What makes a nanobody suit a peptidase M23 domain

The target is a peptidase M23 domain-containing protein from a Phenylobacterium species.

Target sequence: MSSFGPKGTGQRNDGVNIRARSGETVRASAAGDVVYAGDQVPGFGNLVLIKHADGWVTAYGHLARIDVKMQDKITQGQQIGQAGATGEVGEPQLHFEVRFAPTPQDRARPIDPMLVLPQ

Starting nanobody, with residues numbered one by one along the chain, as in the target: QVQLVESGGGLVQSGDSLRLSCTASGRSLRSFDVGWYRQAPGKRRELVADIEFGGNTTYADSVKGRFTISRDNTKDTVYLQMNSLKPEDTAVYYCNAFSFSSDADYWGKGTQVTVSS

Every structure and every binding outcome below is a computer prediction; nothing here was measured in an assay.

1. What happens when a bulky aromatic becomes a charged residue and an acid grows slightly longer? The substitutions are phenylalanine 53 to arginine, in CDR2, and aspartate 105 to glutamate, in CDR3. The pair is computed to be strongly unfavorable, so the starting nanobody stays as the reference. There, Phe53 rests against the target's Tyr36, Val41 and Leu49, while Asp105 forms a salt bridge with the target's Arg109. With both changes, the model no longer places the binder reliably, so no new contacts can be read. Arginine's charge probably sits badly against that largely hydrophobic patch, though the share owed to Glu105 is unknown.

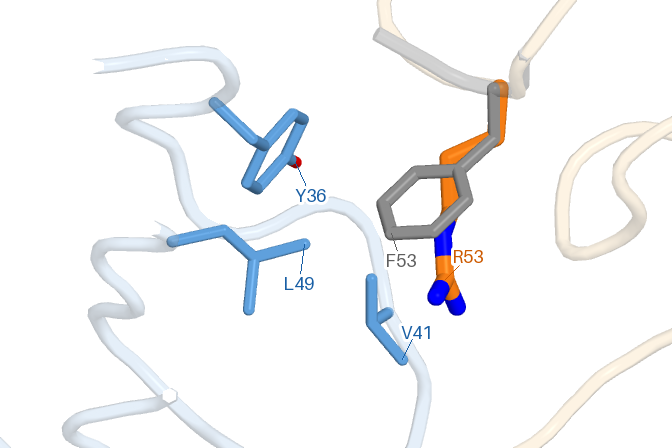
Phenylalanine 53 to arginine, laid onto the earlier design's pose, with the target's Tyr36, Val41 and Leu49; the old side chain is gray, the new one orange and the target's residues blue. Only one of the repeated predictions is pictured each time, with dashes for its possible hydrogen bonds; a bond that most other predictions lack is treated as absent in the text.

2. Suppose two aspartates give up their charge together: aspartate 50 to isoleucine, in CDR2, and aspartate 105 to tyrosine, in CDR3. Where does that lead? Predicted affinity falls sharply, and the reference is unchanged. In it, Asp50 makes a salt bridge with the target's Arg107 and Asp105 makes one with Arg109. Neither replacement can form a salt bridge, and the binder's placement becomes unreliable. Losing two negative charges opposite two arginines is a likely reason, but the trial cannot divide the blame.

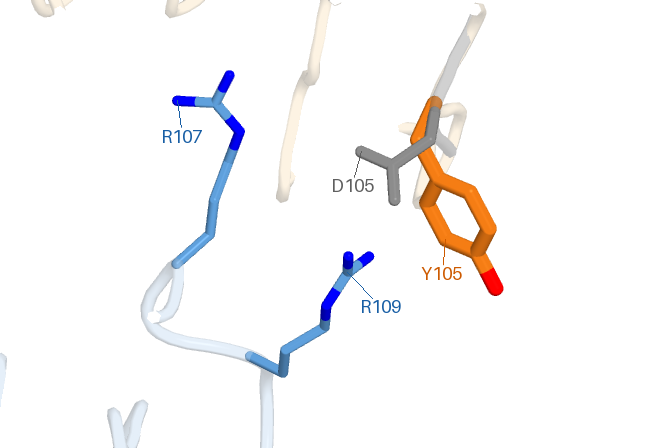
Aspartate 105 to tyrosine, laid onto the earlier design's pose, with the target's Arg107 and Arg109.

3. Can two charged CDR1 residues be traded for small polar ones? The substitutions are arginine 30 to serine and aspartate 33 to threonine. Together they are computed to be unfavorable, and neither is kept. In the reference, Arg30 lies along the target's Gln40 and Asp33 lies against Arg107. The variant's pose is too uncertain to show what Ser30 or Thr33 would touch. Asp33 carries a charge that complements Arg107, and threonine does not, which may matter here.

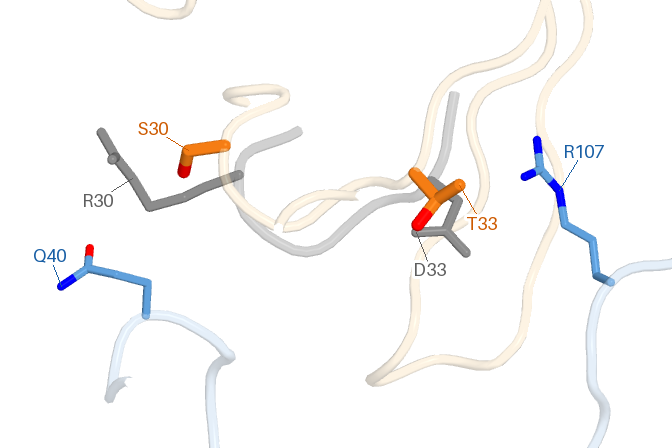
Arginine 30 to serine and aspartate 33 to threonine, with the target's Gln40 and Arg107.

4. How much can one hydroxyl group matter? Here phenylalanine 53 goes to tyrosine, in CDR2, alongside serine 31 to glutamine, in CDR1. Predicted affinity drops a long way, and the reference stands. Its Phe53 covers Tyr36, Val41 and Leu49 of the target, and its Ser31 touches Val41. No dependable arrangement emerges for the variant. Tyrosine keeps the aromatic ring but adds a polar group, which may be unwelcome at this greasy surface; the larger Gln31 could equally be responsible.

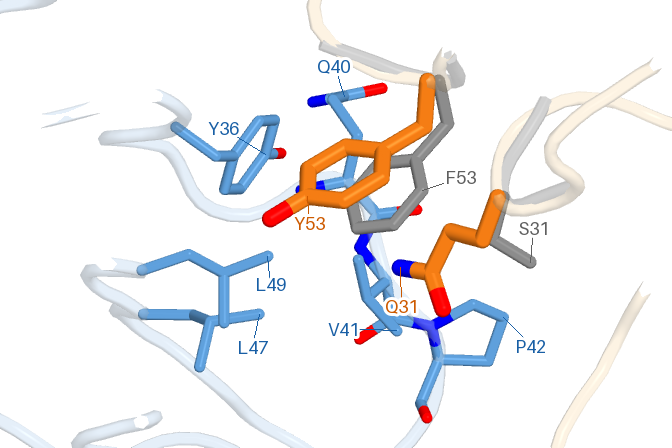
Serine 31 to glutamine and phenylalanine 53 to tyrosine, laid onto the earlier design's pose, with the target's Tyr36, Gln40, Val41, Pro42, Leu47 and Leu49.

5. What if CDR2 receives two threonines, through aspartate 50 to threonine and asparagine 56 to threonine? The pair is computed to be unfavorable, and the reference does not move. Asp50 holds its salt bridge with the target's Arg107, whereas Asn56 has only marginal contact with Val35 and Met70. The new pose is not trustworthy enough to list contacts. Since threonine is uncharged, the missing salt bridge is the simplest suspect.

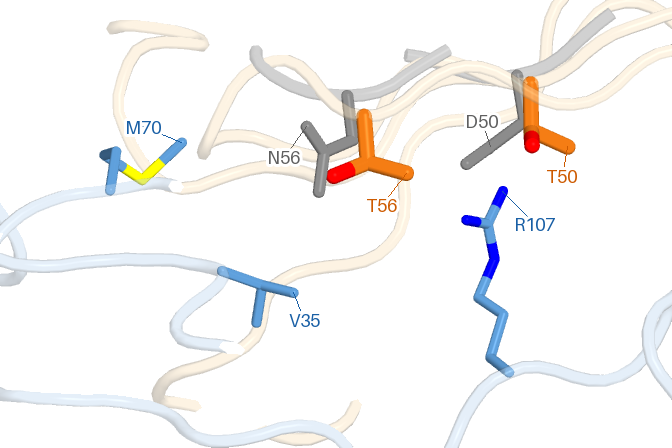
Aspartate 50 to threonine and asparagine 56 to threonine, with the target's Val35, Met70 and Arg107.

6. Arginine 30 to serine returns, this time with aspartate 103 to asparagine, in CDR3. Does the new partner change the answer? Predicted affinity rises, and both substitutions are carried into the reference. The old Asp103 made a salt bridge with the target's Arg109 and touched Pro110, but also sat near Asp14, another negative charge. Asn103 keeps Pro110, hydrogen-bonds to Asp14 and Arg99, and makes a backbone hydrogen bond to Arg109. Ser30 loses Arg30's contact with Gln40. Relief of the repulsion at Asp14 plausibly helps, though Ser30's part is not isolated.

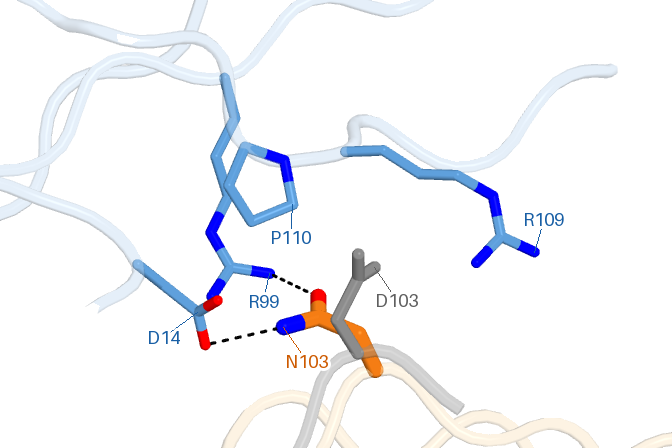
Aspartate 103 to asparagine, with the target's Asp14, Arg99, Arg109 and Pro110.

7. Could smaller polar residues serve at two positions facing the same arginine? The substitutions are aspartate 50 to serine, in CDR2, and asparagine 96 to threonine, in CDR3. This is computed to be unfavorable, so both are dropped. Thr96 preserves Asn96's hydrogen bond to the target's Arg107, but Ser50 has no steady contact where Asp50 had a salt bridge. The binder's Asp105 gains a salt bridge with Arg107, apparently without making up the difference. The loss of charge at position 50 is again the likelier cause.

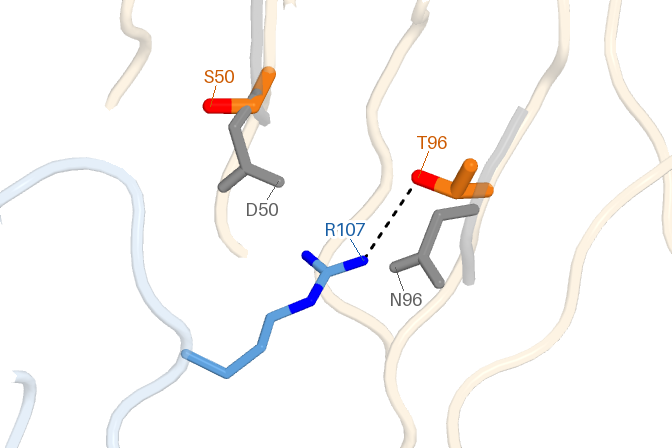
Aspartate 50 to serine and asparagine 96 to threonine, with the target's Arg107.

8. Within CDR2, glutamate 52 to phenylalanine swaps charge for a large ring, and asparagine 56 to serine trims a side chain. Which way does the balance tip? Predicted affinity falls, and the reference remains. Phe52 gains contact with the target's Val35 and Leu49 but gives up Glu52's salt bridge with Lys51. Ser56 loses Asn56's faint touch on Val35, while the binder's Asp33 settles against Arg107. The new hydrophobic contact seemingly does not repay the lost charge pairing.

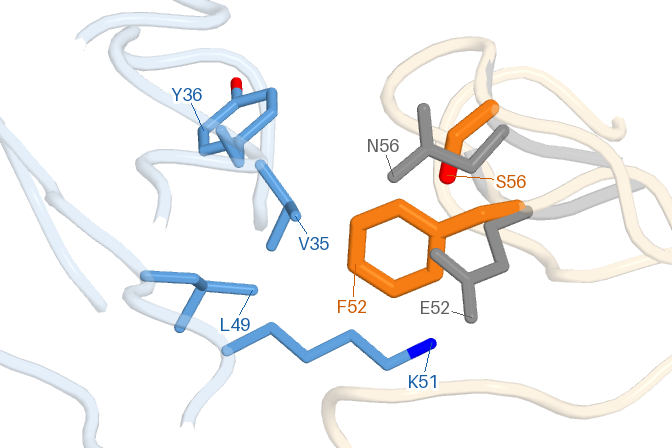
Glutamate 52 to phenylalanine and asparagine 56 to serine, with the target's Val35, Tyr36, Leu49 and Lys51.

9. Can an acid be moved from one loop to another? The test is glycine 35 to glutamate, in CDR1, with aspartate 50 to glycine, in CDR2. The exchange is computed to be unfavorable and is not kept. Glu35 does form a salt bridge with the target's Arg107, replacing the one Asp50 supplied, and Asp105 adds another. Yet the binder's Leu47, a framework residue, loses its contact with Gln105. One inference is that the larger side chain at position 35 disturbs its surroundings, so restoring the charge is not enough.

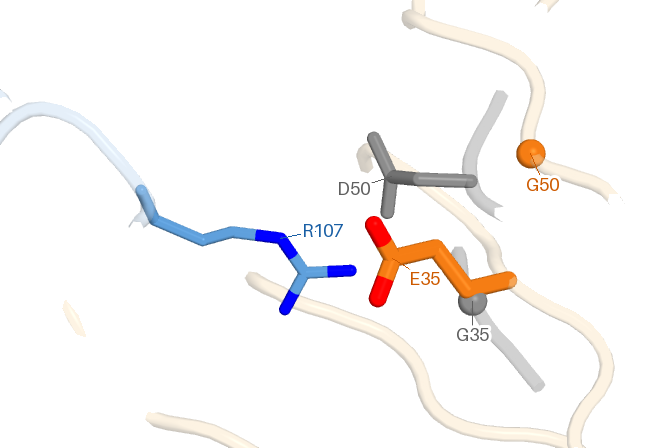
Glycine 35 to glutamate and aspartate 50 to glycine, with the target's Arg107.

10. What do a hydrophobic residue in CDR1 and an extra hydroxyl in CDR3 do together? The substitutions are aspartate 33 to valine and phenylalanine 98 to tyrosine. Predicted affinity falls, leaving the reference as it was. Tyr98 keeps Phe98's contacts with the target's Arg107 and Arg109 and adds a hydrogen bond to Arg99; Val33 now leans on Arg107, and Ser101 on Phe44. Against that, Ser31 leaves Val41, Glu52 loses its salt bridge with Lys51, and Asn103 loses its hydrogen bond to Asp14. Those scattered polar losses may outweigh the local gains.

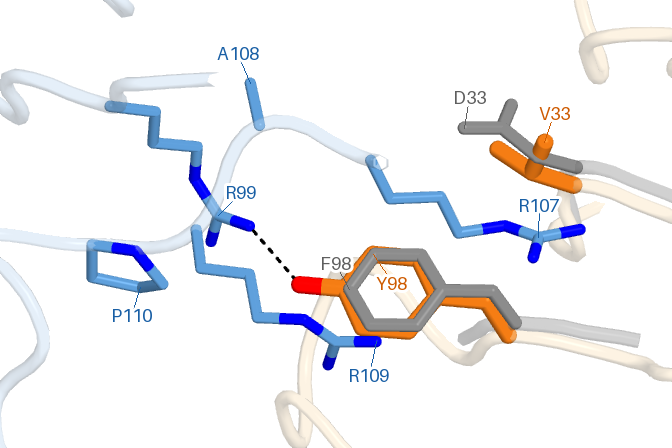
Aspartate 33 to valine and phenylalanine 98 to tyrosine, with the target's Arg99, Arg107, Ala108, Arg109 and Pro110.

11. How does CDR2 respond to two leucines, by phenylalanine 53 to leucine and threonine 58 to leucine? The pair is computed to be favorable, and both enter the reference. Leu53 still covers the target's Tyr36 and Val41, though it gives up Leu49. Leu58 lies against Gln105, where Thr58 only grazed Pro104. Nearby, Phe100 reaches Val41 and Ser101 reaches Phe44. Leucine keeps position 53 hydrophobic, which fits the patch, but the gain belongs to the pair.

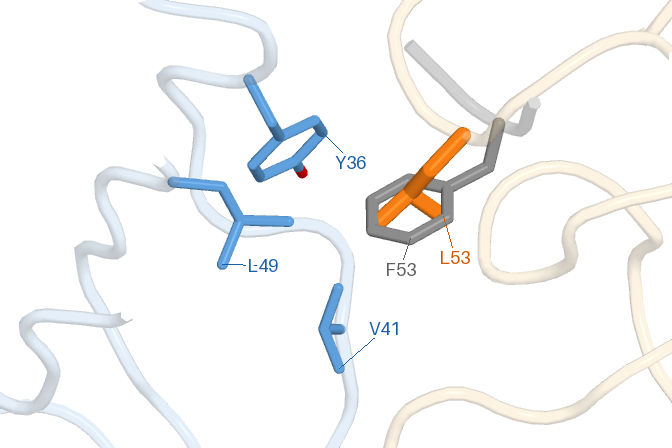
Phenylalanine 53 to leucine, with the target's Tyr36, Val41 and Leu49.

12. Would a flexible side chain do the work of a ring? Phenylalanine 100 to methionine, in CDR3, is tried with serine 28 to alanine, in CDR1. Predicted affinity rises, and both are carried forward. Met100 retains Phe100's contacts with the target's Val41, Phe44, Leu49 and Arg99, including the backbone hydrogen bond to Arg99, and adds Leu47. Position 28 has no steady contact before or after. Ser31 now meets Pro42, and Ser101 exchanges Phe44 for a hydrogen bond to Pro42's backbone. Methionine's hydrophobic reach is a reasonable explanation, not a proven one.

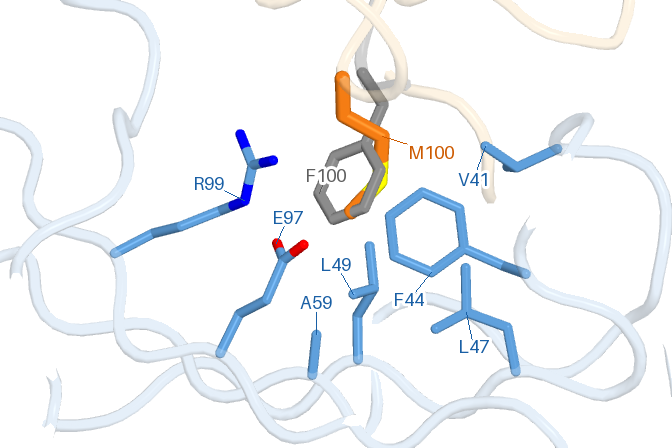
Phenylalanine 100 to methionine, with the target's Val41, Phe44, Leu47, Leu49, Ala59, Glu97 and Arg99.

13. In CDR3, phenylalanine 98 to leucine removes a ring and aspartate 105 to serine removes a charge. What becomes of the interface? The combination is computed to be strongly unfavorable, and the reference is untouched. Its Phe98 lies over the target's Arg107 and Arg109, and its Asp105 pairs with Arg109. The variant has no reliable placement. Both changes weaken the match to positively charged arginines, one by losing aromaticity and the other by losing negative charge, and either could dominate.

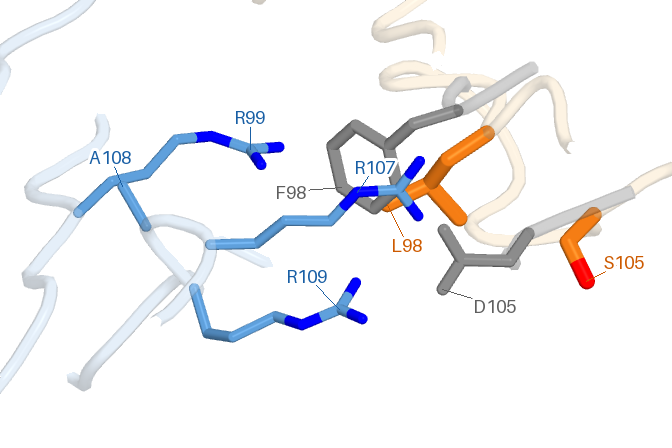
Phenylalanine 98 to leucine and aspartate 105 to serine, with the target's Arg99, Arg107, Ala108 and Arg109.

14. Two charges now enter CDR1: serine 30 to lysine and glycine 35 to aspartate. Do they find partners, and does it pay? Predicted affinity falls, so neither is adopted. Partners do appear: Lys30 keeps Ser30's hydrogen bond to the target's Gln40 and lies along it, Asp35 forms a salt bridge with Arg107, and Asp105 gains one there too. However, Glu52 loses its salt bridge with Lys51. That loss may contribute, but the contacts do not fully explain the result.

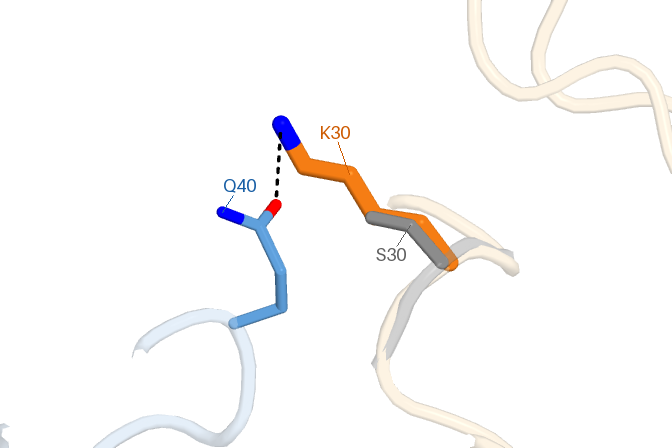
Serine 30 to lysine, with the target's Gln40.

15. Can residues that do not touch the target matter? Three change at once: leucine 29 to valine and phenylalanine 32 to leucine, in CDR1, and serine 99 to aspartate, in CDR3. The set is computed to be favorable, and all three join the reference. None has a steady target contact before or after. Elsewhere, Arg27 comes to rest on the target's Pro42, while Ser31 leaves that residue and Ser101 loses its hydrogen bond to Pro42's backbone. These shifts do not account for the rise; an effect within the binder is possible but unseen.

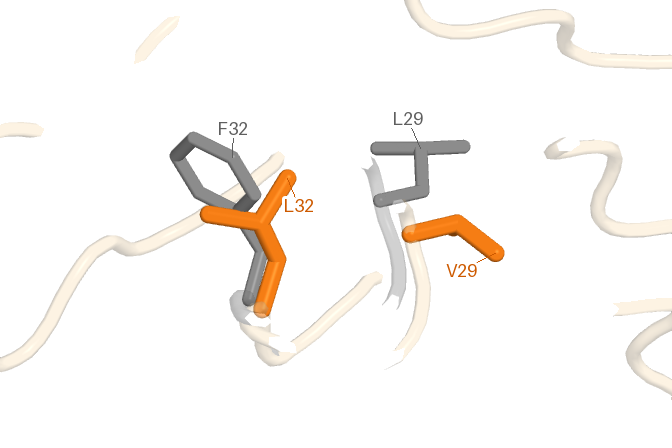
Leucine 29 to valine and phenylalanine 32 to leucine, with no target residue close enough to be drawn.

16. Tyrosine gets another hearing in CDR3 through phenylalanine 98 to tyrosine, now with arginine 27 to serine, in CDR1. Does it fare differently in this company? Predicted affinity holds about level, and the reference keeps its original residues. Tyr98 again touches the target's Arg107 and Arg109 and hydrogen-bonds to Arg99. Ser27 loses Arg27's contact with Pro42, and Asn103 loses its hydrogen bonds to Asp14, Arg99 and Arg109. Gains and losses may roughly cancel, with Tyr98's aromatic ring preserving the main contacts.

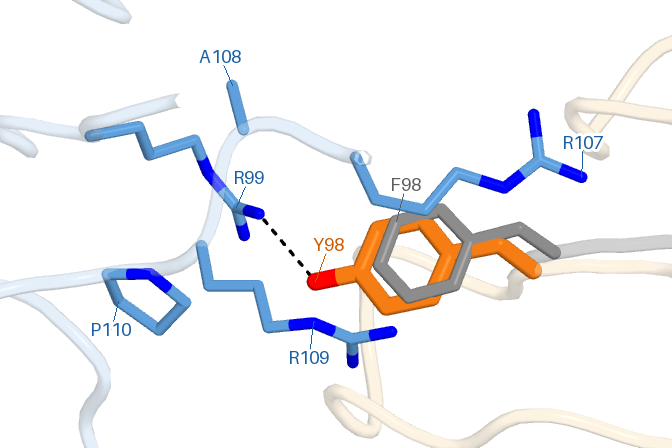
Phenylalanine 98 to tyrosine, with the target's Arg99, Arg107, Ala108, Arg109 and Pro110.

17. What follows when leucine 53 goes to asparagine, in CDR2, and phenylalanine 98 to isoleucine, in CDR3? The pair is computed to be strongly unfavorable, and the reference is retained. Leu53 covers the target's Tyr36 and Val41, and Phe98 lies on Arg107 and Arg109. With both replaced, the binder's position can no longer be predicted with confidence. Polar asparagine is a poor match for the hydrophobic patch, and isoleucine lacks an aromatic ring; the trial does not separate them.

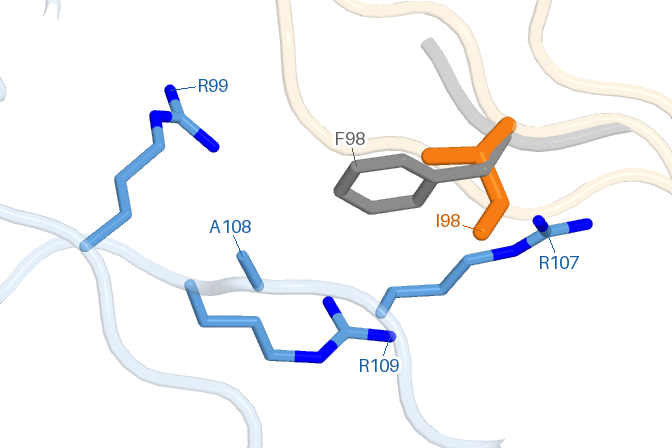
Phenylalanine 98 to isoleucine, laid onto the earlier design's pose, with the target's Arg99, Arg107, Ala108 and Arg109.

The best design overall is the reference set by trial 15, with predicted affinity far above that of the starting nanobody: QVQLVESGGGLVQSGDSLRLSCTASGRAVSSLDVGWYRQAPGKRRELVADIELGGNTLYADSVKGRFTISRDNTKDTVYLQMNSLKPEDTAVYYCNAFDMSSNADYWGKGTQVTVSS

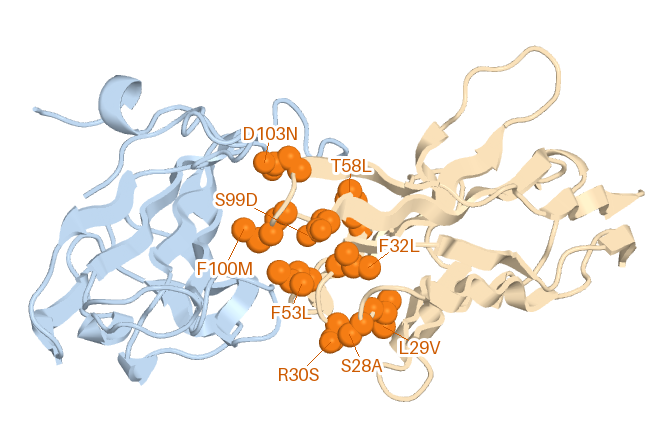
The whole final complex, with the target pale blue, the binder pale orange and the side chains that differ from the start shown as orange spheres.

What, then, does this target want from a binder? The predictions favor negative charge facing its arginines and lysine. Asp50 pairs with Arg107, and all four uncharged replacements are unfavorable, always in company. Asp105 pairs with Arg109; even glutamate appears in a strongly unfavorable pair, so aspartate is the safer choice. Glu52 pairs with Lys51, and each trial that loses this salt bridge is unfavorable.

Between these charges, the target's Tyr36, Val41, Phe44 and Leu49 call for hydrophobic side chains. Leucine or phenylalanine suits position 53, while arginine, tyrosine and asparagine all appear in strongly unfavorable pairs. Methionine or phenylalanine can fill position 100. At position 98, an aromatic residue over Arg107 and Arg109 looks preferable to leucine or isoleucine, with tyrosine a possible alternative to phenylalanine.

Asparagine at 103 avoids placing a negative charge beside Asp14, though trial 16 shows that losing its hydrogen bonds need not lower predicted affinity. In CDR1, the predictions favor keeping Asp33 and the small Gly35: an acid at 35 reaches Arg107, yet both pairs containing one are unfavorable. What to avoid, then, is polarity on the hydrophobic patch, loss of the paired acids, and the assumption that a new salt bridge must help. Because every trial combines substitutions, these remain preferences to test one at a time.